# Tuning a minibinder against a KEOPS complex subunit

The starting design is an 84-residue minibinder modelled against a KEOPS complex subunit from the TACK group of archaea. Its third strand pairs with a target strand, and its second helix lies against the target's helical surface.

Target sequence: MYKAIKISLKIRGENLKREDLNAIKKALKPDDVGLTHTSIKYDTSKGYLEIFIETSRSIDSLRGTLNDLLRCLKTALNILED

Starting design: MSAAERAADLLRDRAEEYLDEKGIPEDYELEVELGYDEDGDDEFVFSLLYTRKNGAPVELVFVISTDEEEIAELALEQIKELLA

Computed backbone of the complex, before any changes:
């Protein structure tokens, strides 16, 4: 049995309201089709956005997932700032 | 110093160097710590508090559970992507 890589990302800001966090979550949620070795979970119940990523694959495969997530996050934050 | 502690120090040094080269955006606070999770495994905790262009502060906190030194490079890449 091998050790899974786990990442928790927390996103909070005093100007990010519950509806903003839900909008960001919706914008970041990937199409789950084809994700067989990686799970991504989202939680906004604590008043900030938590993203939980767990993979049984290599760190290189995780890199692509994170890059896509953060690119989308940057876009979503820019939209909300307008 | 353990490999995980070395990776955390490397991440801090590289991230600060990058922010300096970028001309450092207005305000930021960067913290990089090595901790452990509920099971006692090493985890990297880094947080970036920064003020976006419109004056709205945003905090990002990465908590990465792994004993691989390579994770520091991954975390740095994410900081660069966000701030580019």
């Amino acid at each position: 049995m091998y050790k899974a890589i786990k990442i928790s990302l927390k996103i909070r800001g005093e100007n990010l309201k519950r509806e903003d966090l839900n909008a960001i979550k919706k914008a970041l949620k990937p199409d789950d089709v084809g994700l067989t070795h990686t799970s991504i979970k989202y939680d906004t119940s604590k008043g900030y956005l938590e993203i939980f990523i767990e993979t049984s694959r290599s760190i290189d495969s995780l890199r692509g997932t994170l890059n896509d997530l953060l690119r989308c996050l940057k876009t979503a934050l820019n939209i909300l700032e307008d | 110093m353990s490999a995980a502690e070395r990776a955390a120090d490397l991440l801090r040094d590289r991230a600060e160097e990058y922010l300096d080269e970028k001309g450092i955006p207005e305000d930021y606070e960067l913290e990089v710590e090595l901790g452990y999770d509920e099971d006692g495994d090493d985890e990297f905790v880094f947080s970036l508090l920064y003020t976006r262009k419109n004056g709205a502060p945003v905090e990002l906190v990465f908590v990465i559970s792994t004993d691989e030194e390579e994770i520091a490079e991954l975390a740095l890449e994410q900081i660069k992507e966000l701030l580019a």

The strands pair through backbone hydrogen bonds to the target's Lys6, Ser8, Lys10 and Arg12, while the binder's helix runs from the target's Ile59 to its Lys74. Every structure here is computed, and every verdict on binding is a prediction from the modelled interface, not a measurement.

Each round mutates the reference, the best binder so far, and compares the variant with it.

## 1. N54G and F62I

Problem: The binder's loop residue Asn54 rests on target Glu81, and Phe62, in the third strand, on target Leu9. What follows from N54G with F62I?

Solution: The modelled interface deteriorates sharply, and no reliable placement emerges. Isoleucine may leave a hollow where the ring sat, or glycine may loosen the loop. Both are dropped.

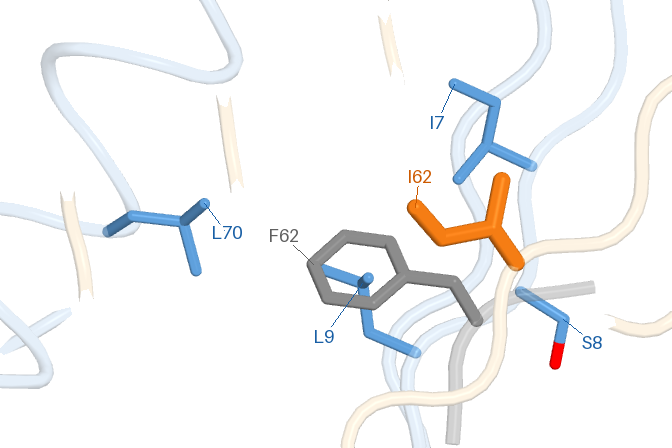
F62I near target Ile7, Ser8, Leu9 and Leu70, with the old side chain gray, the new one orange and target residues blue. Each close-up shows one of several predicted models, with close polar atoms joined by dashes; the description keeps to bonds found in a majority of the models.

## 2. Q78E

Problem: Gln78, on the binder's second helix, lies against target Leu66 and Leu70 and hydrogen-bonds to Asn67. How does Q78E fare?

Solution: The variant is more likely to bind, by the model, and becomes the reference. Glu78 keeps the hydrogen bond and packs against target Leu66 and Asn67. Elsewhere, binder Pro57 gains a backbone hydrogen bond to target Glu14, while binder Glu70 loses both its salt bridge to Arg63 and its closeness to the like-charged Asp60. The gain may owe more to these shifts than to the new charge.

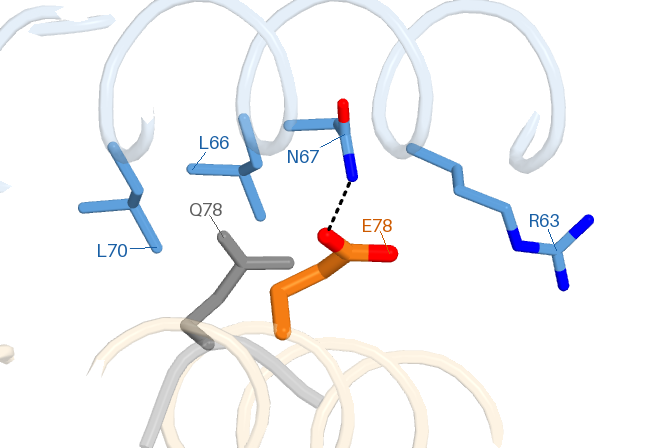
Q78E beside target Arg63, Leu66, Asn67 and Leu70.

## 3. R52H and I64L

Problem: Arg52, in the binder's second strand, hydrogen-bonds to the backbone of target Leu80 and leans on its Glu81. Binder Ile64 meets target Ile7. What do R52H and I64L do?

Solution: The pair is computed to be highly unfavorable, with no dependable docking, and is discarded. Histidine lacks arginine's reach and steady charge, and leucine suits strands less well than isoleucine, so either could contribute.

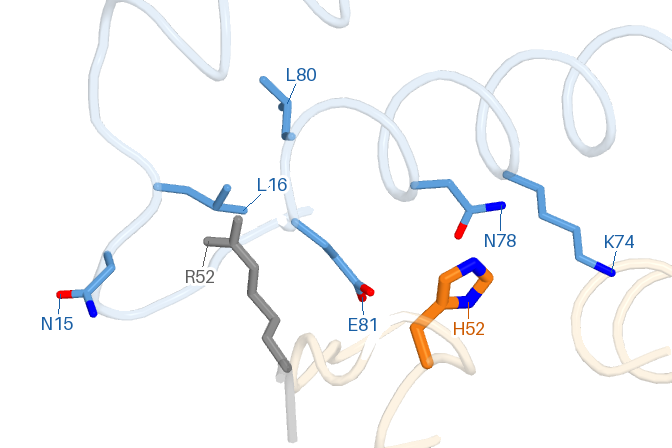
R52H, laid onto the earlier design's pose, near target Lys74, Asn78, Leu80 and Glu81.

## 4. V58R

Problem: Val58, in the binder's third strand, only grazes target Arg12 and Gly13. What happens with V58R?

Solution: By the model, this variant is far less likely to bind, and the reference stays. Its placement is uncertain. A long, charged side chain may be hard to accommodate in these largely nonpolar surroundings.

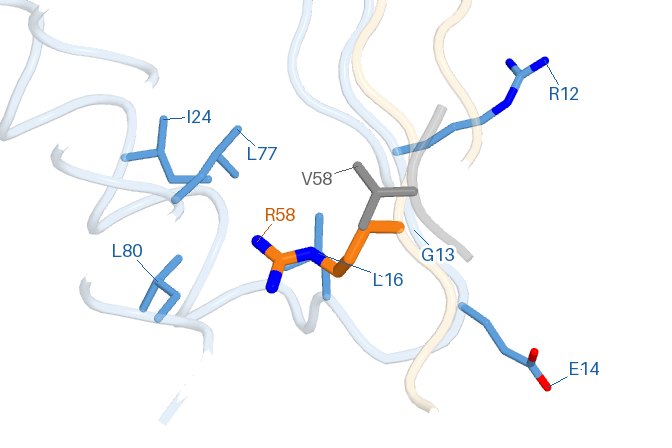
V58R, laid onto the earlier design's pose, near target Arg12, Gly13, Leu16 and Leu77.

## 5. I64V and L82Y

Problem: Binder Ile64 contacts target Ile7, and Leu82, near the end of the second helix, meets target Lys74 through packing and a backbone hydrogen bond. How do I64V and L82Y fare?

Solution: The modelled interface improves, and both enter the reference. Val64 still reaches target Ile7, while Tyr82 holds the Lys74 contacts and adds Leu70. The ring plausibly covers more nonpolar surface, though the two mutations' shares cannot be separated.

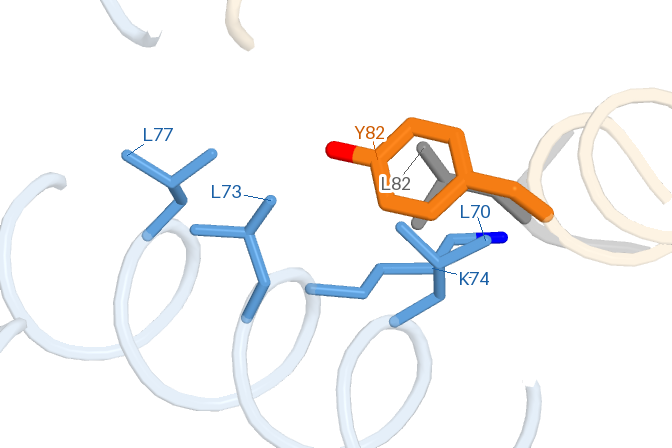
L82Y beside target Leu70, Leu73, Lys74 and Leu77.

## 6. S65F and A75V

Problem: Ser65, just past the binder's third strand, makes a backbone hydrogen bond with target Lys6. Ala75, in the second helix, has no lasting target contact. What comes of S65F with A75V?

Solution: Together they are computed to be favorable, and both are carried forward. Phe65 retains the backbone bond and lies across target Lys6, Ile7 and Ser8, while Val75 brushes Ile7 and Leu66. Added nonpolar contact is the likely reason, with neither mutation tested alone.

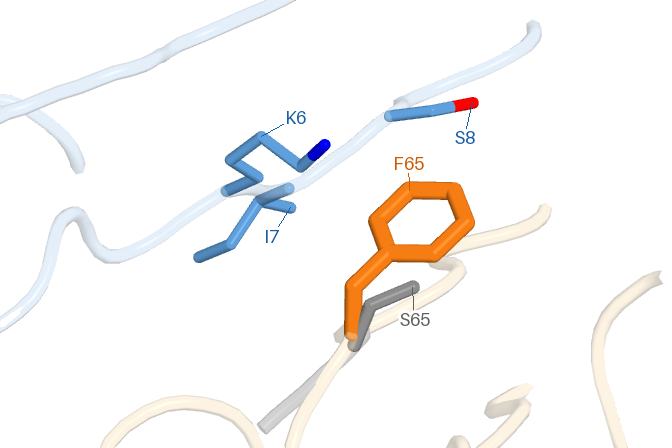
S65F alongside target Lys6, Ile7 and Ser8.

## 7. A56G and V58R

Problem: In the binder's third strand, Ala56 sits against target Asn15, and Val58 skims Ile11, Arg12, Gly13 and Leu16. How does the current reference respond to A56G with V58R?

Solution: The modelled interface deteriorates, so neither is kept. Arg58 packs on target Leu77 and forms a salt bridge with its Glu81, but Gly56 scarcely reaches Asn15. Binder Lys53 and Asn54 lose contacts with that glutamate, and binder Leu60 leaves target Leu73. The new salt bridge seems to cost more than it brings.

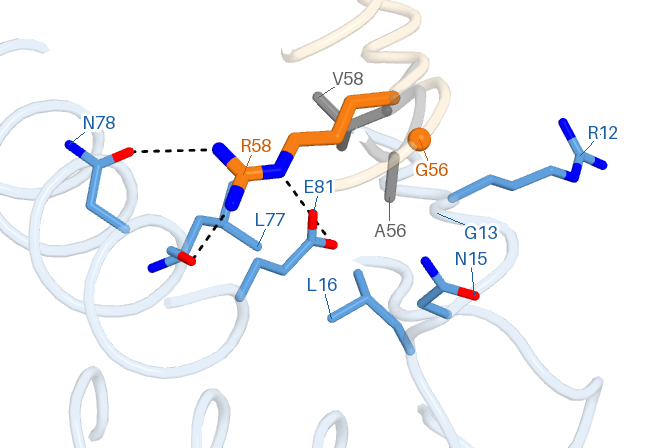
V58R and A56G near target Asn15, Leu16, Leu77 and Glu81.

## 8. S2T and V63T

Problem: Ser2, at the binder's N-terminus, makes no steady target contact, and Val63 pairs with target Ser8 backbone to backbone. What is the effect of S2T with V63T?

Solution: The variant is about as likely to bind, by the model, and the reference stands. Thr2 remains uninvolved, and Thr63 keeps a pairing that needs no particular side chain. Binder Arg52 loses its packing and salt bridge with target Glu81 at no evident cost.

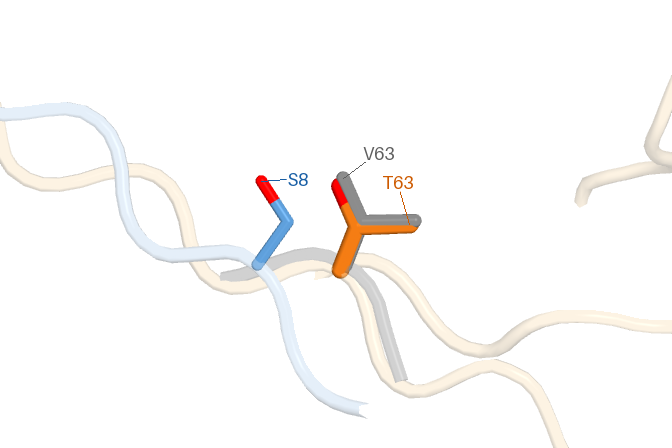
V63T opposite target Ser8.

## 9. E70S

Problem: Glu70, early in the binder's second helix, rests against target Ile59. Does E70S make a difference?

Solution: The modelled interface holds level, and the mutation is not adopted. Ser70 hardly reaches target Ile59, suggesting that this peripheral contact carries little weight.

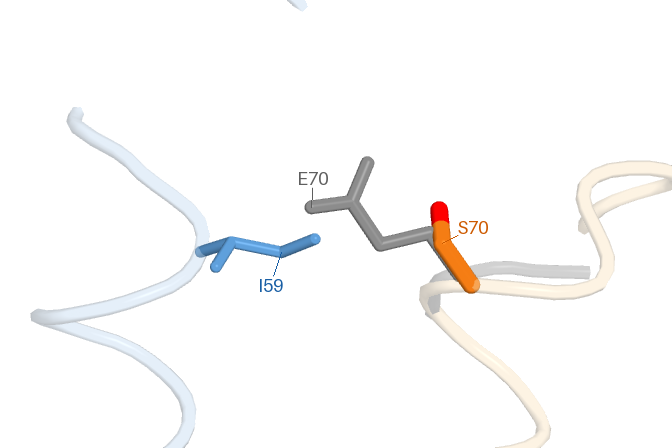
E70S next to target Ile59.

## 10. P57K

Problem: Pro57, in the binder's third strand, packs against target Glu14. What does P57K do?

Solution: It is computed to be roughly neutral, so proline stays. Lys57 packs there too and hydrogen-bonds to target Glu14 through its backbone, which, unlike proline's, has an NH to donate. Binder Asn54 slips off target Glu81, perhaps offsetting any benefit.

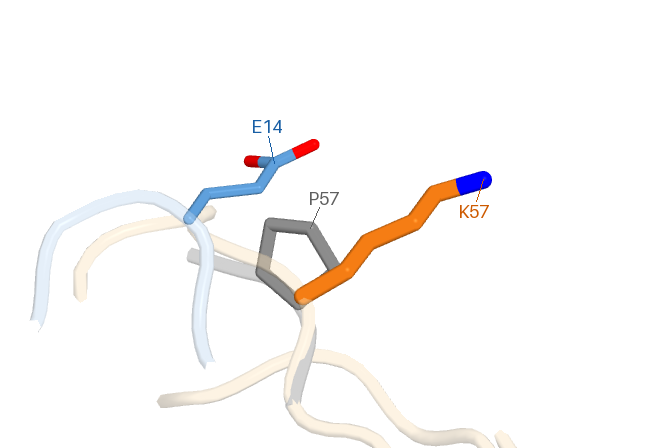
P57K next to target Glu14.

## 11. A56G and L74A

Problem: Binder Ala56 touches target Asn15, and Leu74, in the second helix, nestles against target Ile59, Leu62 and Arg63. Where do A56G and L74A lead?

Solution: The modelled interface is essentially unchanged in quality, and neither is kept. Ala74 packs only on target Arg63, and Gly56 barely meets Asn15. New contacts may compensate: binder Gly55 hydrogen-bonds to target Asn15, Glu59 packs on target Arg12, and Val75 settles on target Leu66.

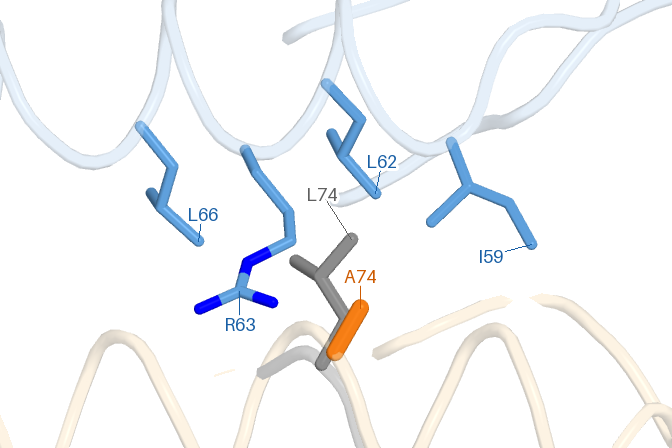
L74A facing target Ile59, Leu62, Arg63 and Leu66.

## 12. E81M and L83Y

Problem: Late in the binder's second helix, its own Glu81 lightly touches target Asn67 and Arg71, and Leu83 grazes target Lys74. How do E81M and L83Y fare?

Solution: The variant is less likely to bind, by the model, and is set aside. Met81 and Tyr83 merely skim target Asn67 and Lys74, respectively, and binder Asn54 loses its target contact. Removing a negative charge near target Arg71 may matter, but these faint contacts offer no clear explanation.

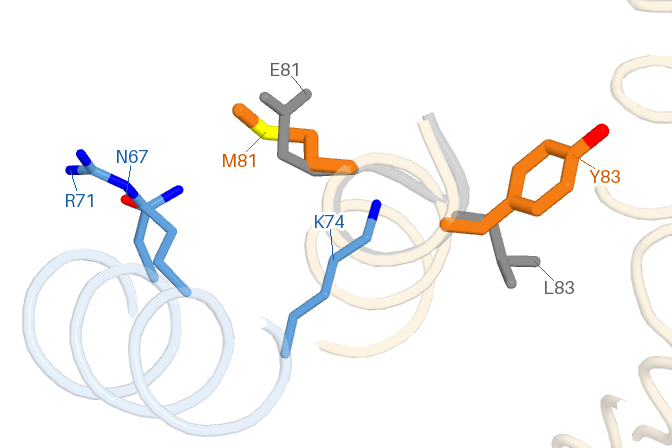
L83Y and E81M near target Asn67, Arg71 and Lys74.

## 13. A56H

Problem: The methyl group of binder Ala56 lies against target Asn15. What does A56H bring?

Solution: By the model, binding is about as likely as before, so alanine remains. His56 keeps the packing and adds a hydrogen bond to target Asn15. Such a bond on a loop may simply replace one to water.

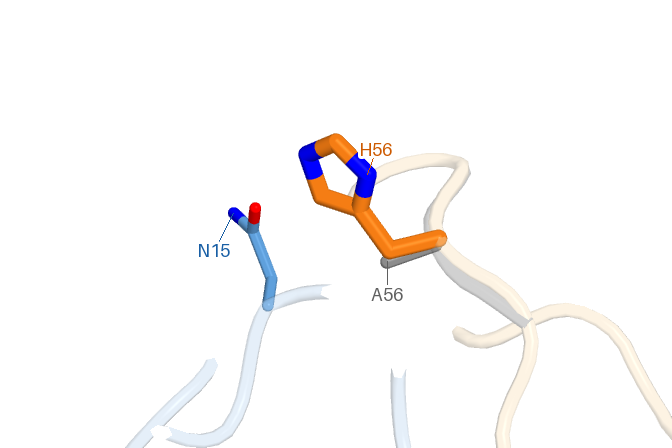
A56H next to target Asn15.

## 14. E78Q

Problem: Binder Glu78 packs against target Leu66 and Asn67 and hydrogen-bonds to the latter. What does the reversal E78Q do now?

Solution: The swap is computed to be about neutral, and glutamate stays. Gln78 keeps these contacts and also bonds to the backbone of target Asn67. The advantage in round 2 therefore seems to depend on the surrounding design.

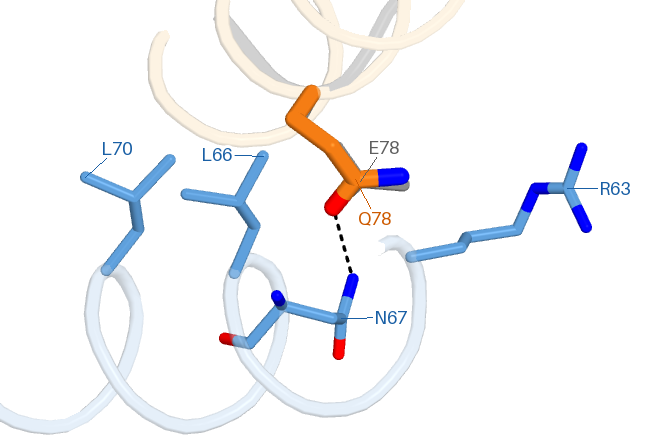
E78Q beside target Arg63, Leu66, Asn67 and Leu70.

## 15. R52V and P57K

Problem: Binder Arg52 now hydrogen-bonds to the backbone of target Leu77 and meets its Glu81 through packing and a salt bridge. Binder Pro57 rests on target Glu14. What follows from R52V with P57K?

Solution: The modelled interface deteriorates severely, and both are dropped. Val52 only brushes target Leu77, and Lys57 has just faint contact with Arg12, Gly13 and Glu14. Since P57K alone is neutral, losing arginine's reach and polar tip is the likelier cause.

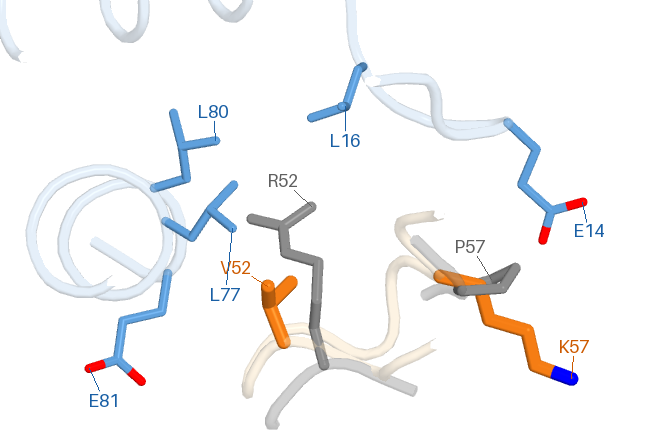
R52V and P57K near target Glu14, Leu77, Leu80 and Glu81.

## 16. V58I

Problem: Binder Val58 sits at the fringe of target Ile11, Arg12, Gly13 and Leu16. How does V58I fare?

Solution: The modelled interface is neither better nor worse to any clear degree, and valine is retained. Ile58 packs against target Ile11 and Leu77. There appears to be room for a slightly larger nonpolar group, but little reward.

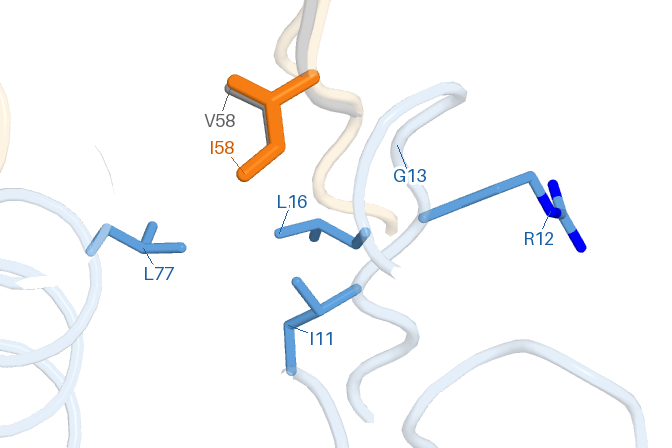
V58I among target Ile11, Arg12, Gly13, Leu16 and Leu77.

## 17. E78L and Y82W

Problem: Binder Glu78 packs on target Leu66 and Asn67, hydrogen-bonding to Asn67, while Tyr82 covers target Leu70 and Lys74. What do E78L and Y82W do?

Solution: This combination is computed to be unfavorable and is not kept. Leu78 preserves the packing but not the hydrogen bond. Trp82 retains tyrosine's contacts and adds a bond to the backbone of target Leu70. Leaving target Asn67 without its partner may be the cost, though tryptophan's bulk could also contribute.

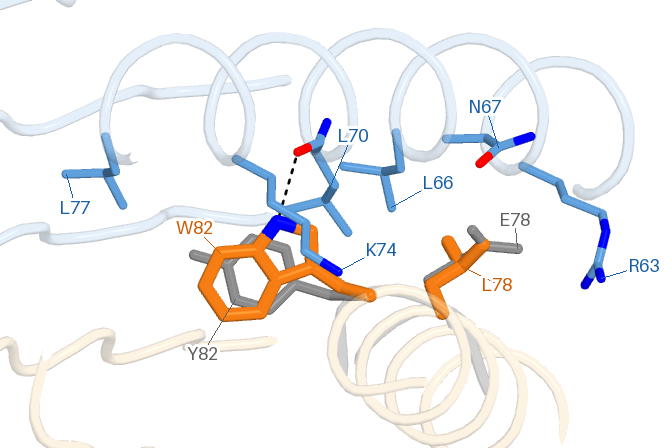
E78L and Y82W along target Leu66, Asn67, Leu70 and Lys74.

## 18. K53H and F62N

Problem: The binder's loop residue Lys53 meets target Glu81 through packing and a backbone hydrogen bond. Binder Phe62 lies against target Leu9 and Leu70. What comes of K53H with F62N?

Solution: The variant is much less likely to bind, by the model, and the reference stays. No trustworthy complex emerges. As in round 1, losing the ring may empty a nonpolar pocket, although each time a loop mutation clouds the cause.

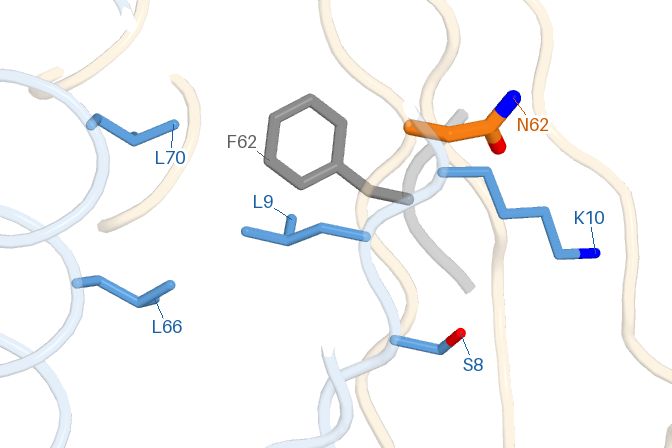
F62N near target Ser8, Leu9, Lys10, Leu66 and Leu70.

## 19. R52N and L60S

Problem: Binder Arg52 engages target Leu77 and Glu81, and Leu60, in the third strand, packs against target Ile11 and Leu73. How do R52N and L60S fare?

Solution: The modelled interface deteriorates drastically, leaving the binder's position unresolved, and both are discarded. Asparagine probably cannot span arginine's contacts, and serine offers little to a nonpolar patch. Either could be responsible.

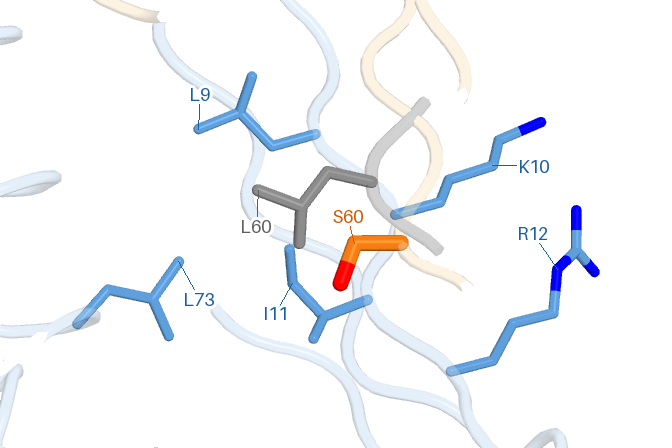
L60S near target Leu9, Lys10, Ile11, Arg12 and Leu73.

## What this target wants

The best design comes from round 6 and carries Q78E, I64V, L82Y, S65F and A75V. By the model, it is far more likely to bind than the start, and its interface is predicted with confidence.

Final design: MSAAERAADLLRDRAEEYLDEKGIPEDYELEVELGYDEDGDDEFVFSLLYTRKNGAPVELVFVVFTDEEEIAELVLEEIKEYLA

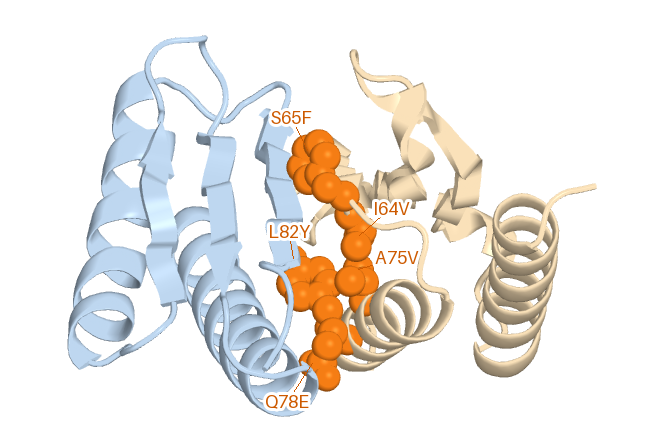
The whole final complex, with the target pale blue, the binder pale orange and side chains that differ from the start as orange spheres.

The predictions favor backbone pairing from binder positions 59, 61, 63 and 65 to target Arg12, Lys10, Ser8 and Lys6. Beside that seam they favor large nonpolar side chains: Leu60 against target Ile11 and Leu73, and Phe62 against target Leu9 and Leu70. Aromatic rings at binder positions 65 and 82 extend the packing, although each arrives with a companion mutation.

The predictions also favor two polar anchors: binder Arg52 reaching target Leu77 and Glu81, and glutamate or glutamine at position 78 bonding to target Asn67. Binder positions 56, 57, 63, 70 and 74 tolerate the substitutions tried, and position 58 accepts valine or isoleucine.

The clearest thing to avoid is arginine at 58. Shorter side chains at 52, smaller or polar ones at 60 and 62, and leucine at 78 also fare badly in the model, though always in paired mutations. An extra hydrogen bond or salt bridge does not by itself make a better predicted binder.